# Residue Swaps in a Minibinder against a DUF7296 Family Protein

The target is a DUF7296 family protein from Enterococcus, and the sequence shown may be one domain of it. No binding was measured: the structures and the effects described here are both outputs of a prediction model.

Target sequence: MKRTLDTVIGIARQNNSGGFFIDNEDVSVFVAVEGTGQQDAHRRFNYIVEPHSSYCSCCGERWYGLDFTGWPAPENGVTMKNFTDVEDDEEANCVLHLLDGTKKRCRYTDD

The binder is a 67-residue minibinder built around two helices, and it serves as the first parent.

Starting binder sequence: QARFADEASTAAEIEEDIEHFRGRLETKRRYLREARDNGASEKNIRNLERIVQQYEDILAELEARLQ

Here is the predicted structure of the unmutated complex.
């Protein structure tokens, strides 16, 4: 029907380089990105995390790559059911970036 | 606007994205080469390999849009 019905969601986890995770309105332990296809999601993800990126030869990249099968890899891939609202902000481990530009601090689970 | 349902990007805008991701790809390829040479962990190397592949795929799609 509509083109937006073919959207995908990718998930990426943050390396704890330097002994910490960056956790703010744009990123958390996980970042999830909705896209009109996998390449659109990859492109959006890279622009989103660029201000929060670092590389260290001993620790590697801060961001593990975007993955559409999940993290850890659940059998059915990433869908909206993997993201639940949180009552307390400290329970959030993810920022979900929707196609409309909305950012949502939430909890990602792989079950 | 952060997202378009219709393609509205000009050739100039697509070329700007290509230049951006070509630069990023060169950097990530250098990191991967250095990681392999210096015996970085298998996990770090696999992650860099995945990242390089993602940039290559992005570039392939962008370049196809100019054709």
């Amino acid at each position: 029907m509509k083109r937006t019905l073919d959207t995908v969601i990718g998930i990426a986890r943050q390396n704890n380089s330097g002994g910490f995770f960056i956790d703010n309105e744009d990123v958390s332990v996980f970042v999830a990105v909705e896209g009109t296809g996998q390449q659109d999601a990859h492109r959006r993800f890279n622009y989103i995390v660029e201000p929060h990126s670092s590389y260290c030869s001993c620790c590697g990249e801060r961001w593990y790559g975007l993955d559409f099968t999940g993290w850890p890899a659940p059998e059915n891939g990433v869908t909206m059911k993997n993201f639940t609202d949180v009552e307390d902000d400290e329970e959030a481990n993810c920022v979900l970036h929707l196609l409309d530009g909305t950012k949502k601090r939430c909890r990602y689970t792989d079950d | 606007q952060a997202r378009f349902a219709d393609e509205a990007s000009t050739a100039a805008e697509i070329e700007e994205d290509i230049e951006h991701f070509r630069g990023r790809l060169e950097t990530k390829r250098r990191y991967l080469r250095e990681a392999r040479d210096n015996g970085a962990s298998e996990k770090n190397i696999r992650n860099l390999e995945r990242i390089v592949q993602q940039y290559e795929d992005i570039l392939a799609e962008l370049e196809a849009r100019l054709q």

The site on the target combines a helical stretch, Q38 to Y47, with loops that include Y55, C58 to E61 and W63 to D67. It offers basic R43, acidic E50, E61 and D67, and the aromatic rings of Y47, Y55 and Y64. In the starting model, binder helix 1 runs along R43, Y47, E50, Y55 and E61, while helix 2 covers H42, E61, Y64 and the loop after it.

## R24N, Y31F, K43M and N44Q

Here's the takeaway for R24N, Y31F, K43M and N44Q together: predicted binding holds steady, and the parent stays. Binder R24 loses its salt bridge with target E50, and K43 its hydrogen bond to target Y64. F31 still packs against target Y55. Q44 gains a hydrogen bond to the backbone of target C59, where N44 made only slight contact. The binder also shifts in its pose. Perhaps the longer amide at 44 offsets some of the lost polar contacts.

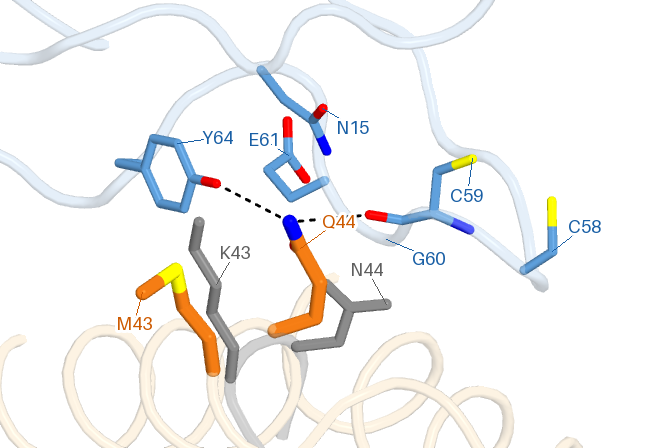
N44Q and K43M beside target residues C58, C59, G60 and Y64, with the old side chains in gray, the new ones in orange and the target in blue. In every panel, a dashed line is a polar contact in that particular model; the text goes by what most predictions agree on, which may be fewer bonds.

## F21D and I58F

Introduce F21D and I58F and what you get is a decline in predicted binding, so the parent is kept. In the parent, binder F21 packs against target R43, N46 and Y47, and I58 against target H42. The model finds no reliable placement for the variant, so its new contacts cannot be read. Aspartate lacks the nonpolar ring of phenylalanine, a likely cost at 21, but the two swaps are not separated.

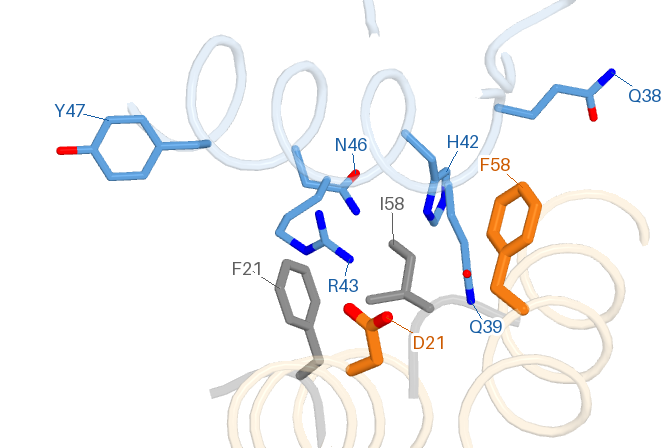
F21D and I58F beside target residues H42, R43, N46 and Y47.

## R3A, H20N, N47F and D57P

With R3A, H20N, N47F and D57P in place, the binder plausibly binds the target far worse, according to the model; the parent remains. Binder N47 had hydrogen-bonded through its side chain to the backbone of target W63 and G65, and H20 had contacted target Y47 and E50. R3 had no steady contact, and D57 only grazed target Q39. No trustworthy pose emerges. Phenylalanine cannot replace the hydrogen bonds of N47, which may be part of the cost.

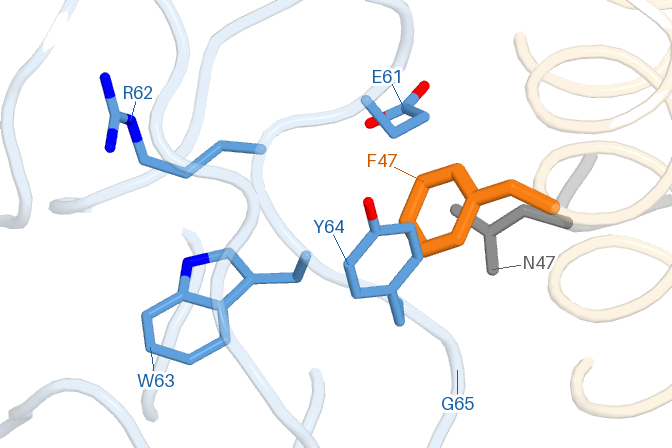
N47F, laid onto the earlier design's pose, beside target residues W63, Y64 and G65.

## R3Q, R24K and N44D

For R3Q, R24K and N44D, the takeaway is that predicted binding deteriorates, and the parent is unchanged. Binder R24 pairs with target E50 in the parent, N44 lies lightly against target C58, C59 and G60, and R3 has no steady contact. The variant's pose is too uncertain to interpret. Lysine keeps the positive charge at 24, so the parent's contacts do not explain the decline.

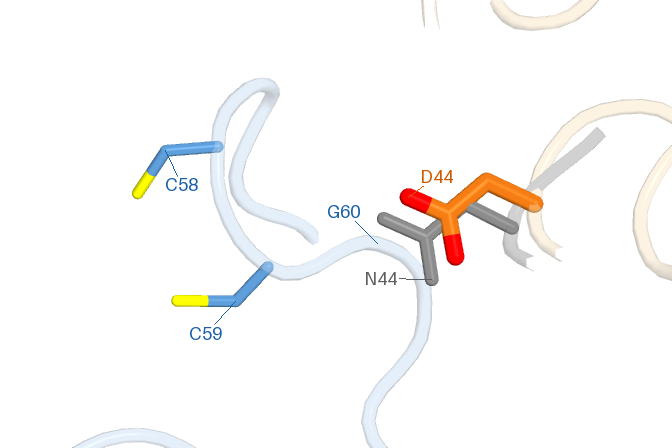
N44D beside target residues C58, C59 and G60.

## K28R and L48R

Introduce K28R and L48R and what you get is a large decline in predicted binding; neither swap is carried forward. Both parent residues meet target E61: K28 through packing and a salt bridge, L48 through packing alone. Again the model offers no dependable interface. Arginine keeps the charge at 28, so the loss of a compact nonpolar side chain at 48 is the likelier problem, though this pair cannot prove it.

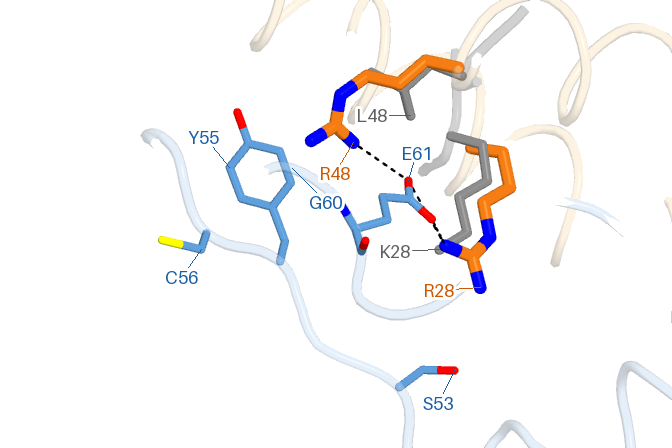
K28R and L48R beside target residues Y55, G60 and E61.

## Y31W, N47Y and L48K

With Y31W, N47Y and L48K in place, the binder plausibly binds the target far worse, as modelled, and the parent stands. The swaps replace binder Y31, which packs on target Y55; N47, with its hydrogen bonds to the backbone of W63 and G65; and L48, which packs on target E61. The variant has no well-defined placement. Tyrosine is much bulkier than asparagine and may not fit at 47, but any of the three could contribute.

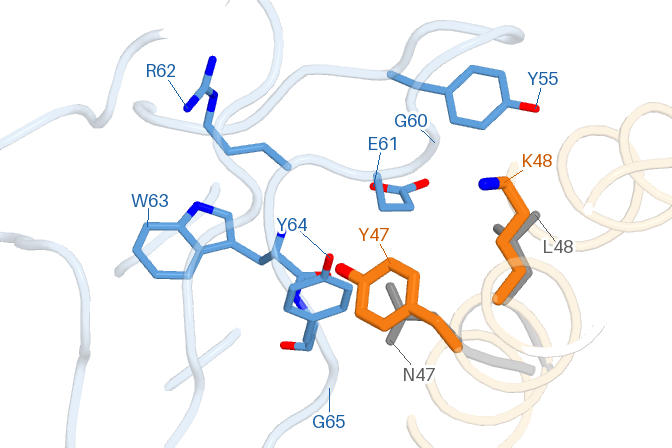
N47Y and L48K, laid onto the earlier design's pose, beside target residues E61, W63, Y64 and G65.

## K28E, N47S, Y55M and E61Q

For K28E, N47S, Y55M and E61Q, the takeaway is that predicted binding deteriorates greatly, and the parent is retained. The swaps remove K28's salt bridge with target E61, N47's side-chain hydrogen bonds to the target backbone and binder Y55's hydrogen bond to target N46. Binder E61 had packed on target Q39. The new arrangement is unresolved. Glutamate at 28 would put like charges together at target E61, one probable cost among several.

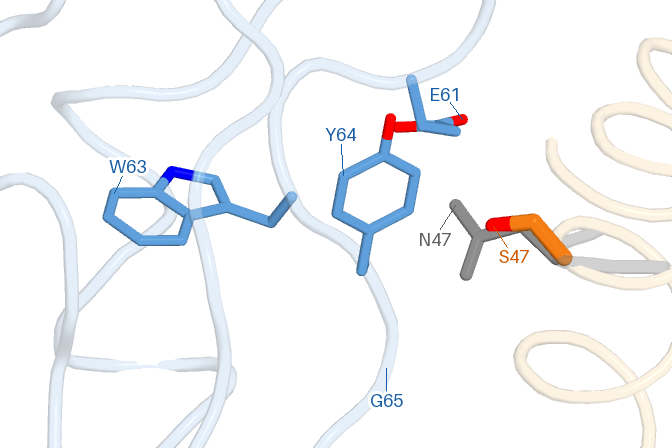
N47S, laid onto the earlier design's pose, beside target residues W63, Y64 and G65.

## R24W, Y31H and R50K

Introduce R24W, Y31H and R50K and what you get is an improvement in predicted binding; all three swaps pass into the new parent. Binder W24 gives up the salt bridge with target E50 but packs on target R43, N46 and Y47. H31 keeps its packing on target Y55 and adds a hydrogen bond to target E61. K50 loses R50's salt bridge with target D67. The pose shifts, and F21 now reaches target H42. The large aromatic surface of tryptophan may outweigh the lost charge pairs, but the swaps are not isolated.

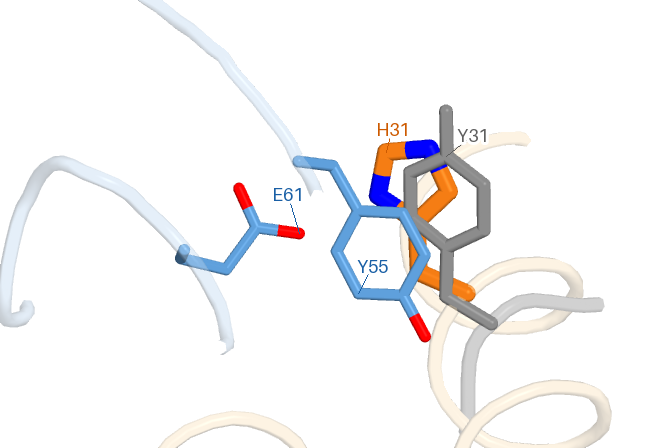
Y31H beside target residues Y55 and E61.

## A11P and H20E

With A11P and H20E in place, the binder plausibly binds the target far better, by prediction, and both swaps are carried forward. Binder E20 keeps the hydrogen bond to target Y47 and now packs on it too. P11, like A11, has no steady contact. Elsewhere, D17 and F21 gain contacts with target Q39, while I58 loses its own. An acidic side chain plausibly suits a surface containing R43, but these contacts do not fully explain so large a gain.

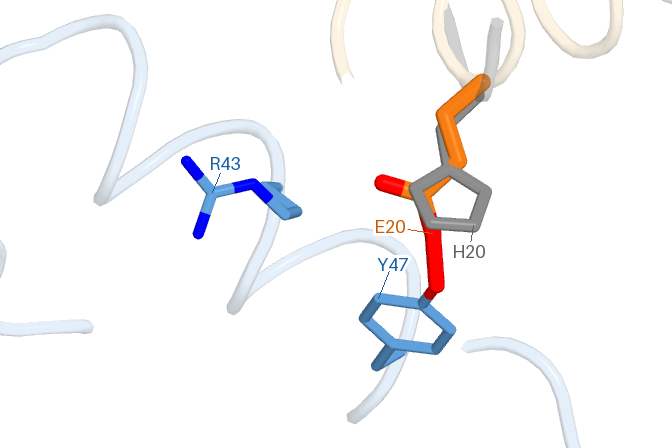
H20E beside target residues R43 and Y47.

## A2G and E20D

For A2G and E20D, the takeaway is that predicted binding deteriorates, so the parent keeps A2 and E20. Binder D20 retains the hydrogen bond to target Y47 but loses the packing. Residue 2 touches nothing steadily in either version. I58 regains target Q39, while binder F4 leaves target R3. Aspartate has the same charge as glutamate but is shorter, which may explain the lost packing.

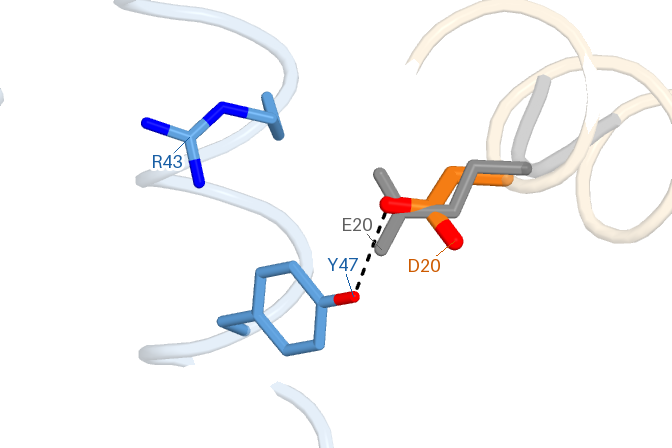
E20D beside target residues R43 and Y47.

## D17W and R65Q

Introduce D17W and R65Q and what you get is an improvement in predicted binding, which makes this variant the new parent. Binder D17 had a hydrogen bond to target Q39 and a salt bridge with target R43; W17 instead packs across Q39, D40 and R43. E16 now forms a salt bridge with R43, and E7 packs on Q39. Residue 65 only skims Q39 before and after. Tryptophan probably adds packing while E16 keeps an acidic partner for R43.

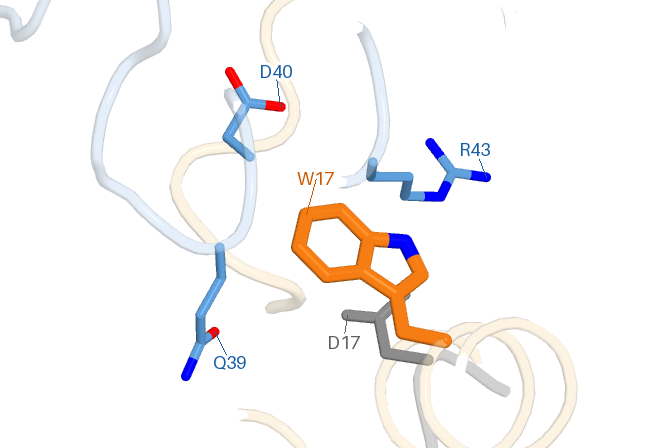
D17W beside target residues Q39, D40 and R43.

## D6N, F21L and A40F

With D6N, F21L and A40F in place, the binder plausibly binds the target far worse, in the model's estimate; the parent is unchanged. Binder L21 loses F21's packing on target H42 and R43. N6 gains target T36, and F40 packs on target Y55, S57, C58 and G60, yet E7, E16 and A35 all lose contacts. More contact at 40 does not rescue the variant. Leucine has no aromatic ring, a likely weakness at 21.

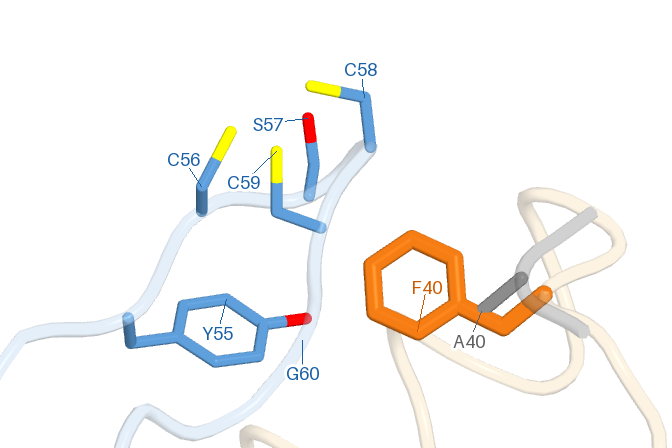
A40F beside target residues Y55, S57, C58 and G60.

## W17D, H31Y, K50R and Q65R

For W17D, H31Y, K50R and Q65R, which restore four starting residues, the takeaway is that predicted binding deteriorates greatly. The parent stays. Binder D17 keeps only a hydrogen bond to target Q39, and Y31 keeps target Y55 but loses E61. R50 trades K50's salt bridge with target D67 for hydrogen bonds to the backbone of G65 and L66. E16 also loses target R43. The loss of tryptophan's broad nonpolar surface is a probable contributor.

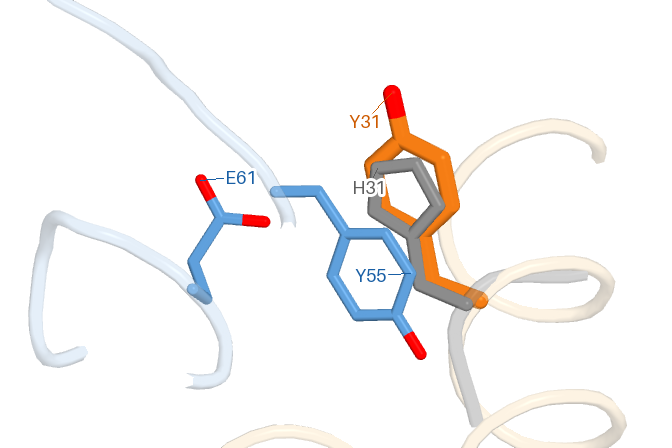
H31Y beside target residues Y55 and E61.

## R3K, E7P, E16D and H31Q

Introduce R3K, E7P, E16D and H31Q and what you get is a decline in predicted binding, with nothing carried forward. Binder P7 loses the packing on target G37 and Q39, and D16 the salt bridge with target R43. Q31 still contacts target Y55 but not E61. Residue 3 gives up only a faint contact. Aspartate keeps the charge at 16 but is shorter, perhaps too short to reach R43.

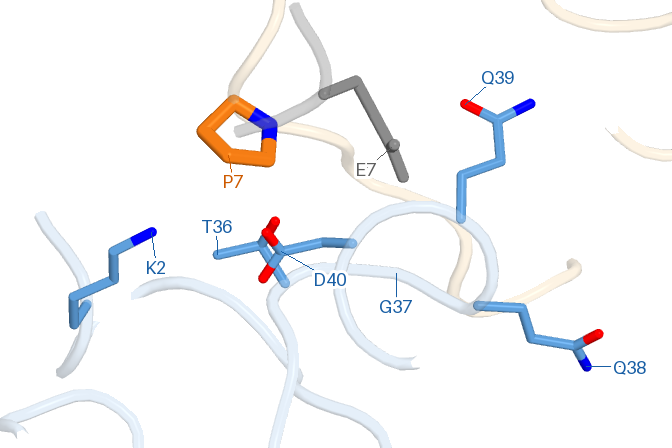
E7P beside target residues G37, Q38, Q39 and D40.

## R3H, D6Y and K50E

With R3H, D6Y and K50E in place, the binder plausibly binds the target about the same, on the model's reckoning, and the parent is kept. Binder E50 loses the salt bridge with target D67, as expected when like charges face each other. Y6 makes a marginal contact with target T36, while H3 has no steady one. The steady outcome suggests that the pairing at 50 matters little here.

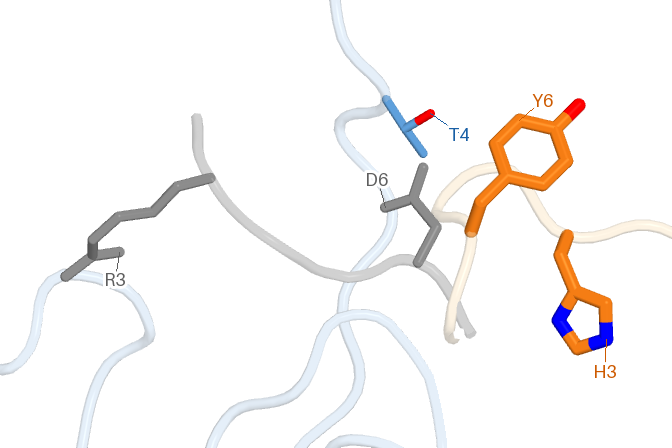
R3H and D6Y beside target residue T4, with the old binder laid onto the new pose.

## D6V, E26A, A35D and N38A

For D6V, E26A, A35D and N38A, the takeaway is that predicted binding improves, and all four swaps are carried forward. Binder D35 keeps the backbone hydrogen bond to target Y55 and adds a side-chain hydrogen bond and packing there. V6 lightly meets target T36, A38 loses most of N38's contact with target S57, and residue 26 touches nothing steadily. The polar group at 35 is a plausible source of the gain, though the swaps come together.

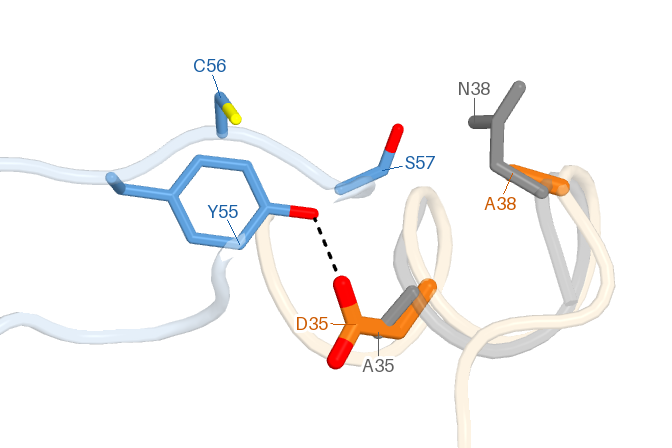
A35D and N38A beside target residues Y55 and S57.

## The Final Design

This last variant is the best overall, predicted to bind far better than the starting design, with a confidently modelled interface.

Final binder sequence: QARFAVEASTPAEIEEWIEEFRGWLATKRRHLREDRDAGASEKNIRNLEKIVQQYEDILAELEAQLQ

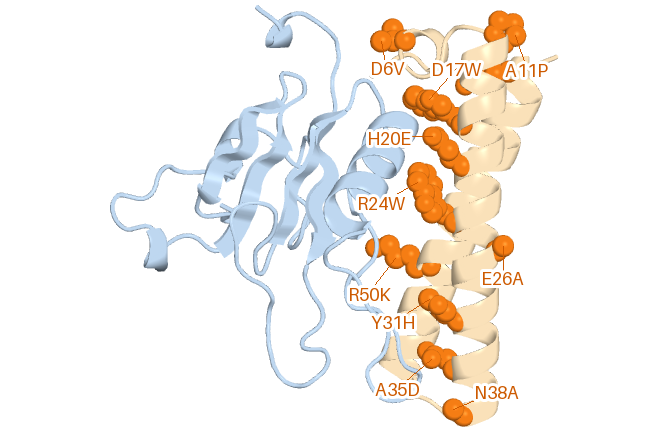
The whole final complex, with the target in pale blue, the binder in pale orange and the side chains that differ from the start as orange spheres.

## What This Target Wants from a Binder

The predictions favor a helix 1 that surrounds target R43 and Y47 with aromatic and acidic side chains. Tryptophan at 17 and 24 and phenylalanine at 21 supply the packing; glutamate at 16 and 20 supplies the charge. Shortening either glutamate to aspartate accompanies a decline, as does each replacement of F21.

Further along, lysine at 28 suits acidic E61 on the target, histidine at 31 reaches both Y55 and E61, and aspartate at 35 adds to the contacts with Y55. On helix 2, asparagine at 47 holds the target backbone near Y64, and leucine at 48 packs on E61. Every swap tried at 47 or 48 coincides with a large predicted loss, although always in company.

What the predictions advise against is a negative charge facing target E61, a charged residue in place of L48, or extra bulk at 40 bought at the expense of F21. Position 50 appears more forgiving. Since most swaps were modelled in groups, these are preferences to test one at a time, not settled rules.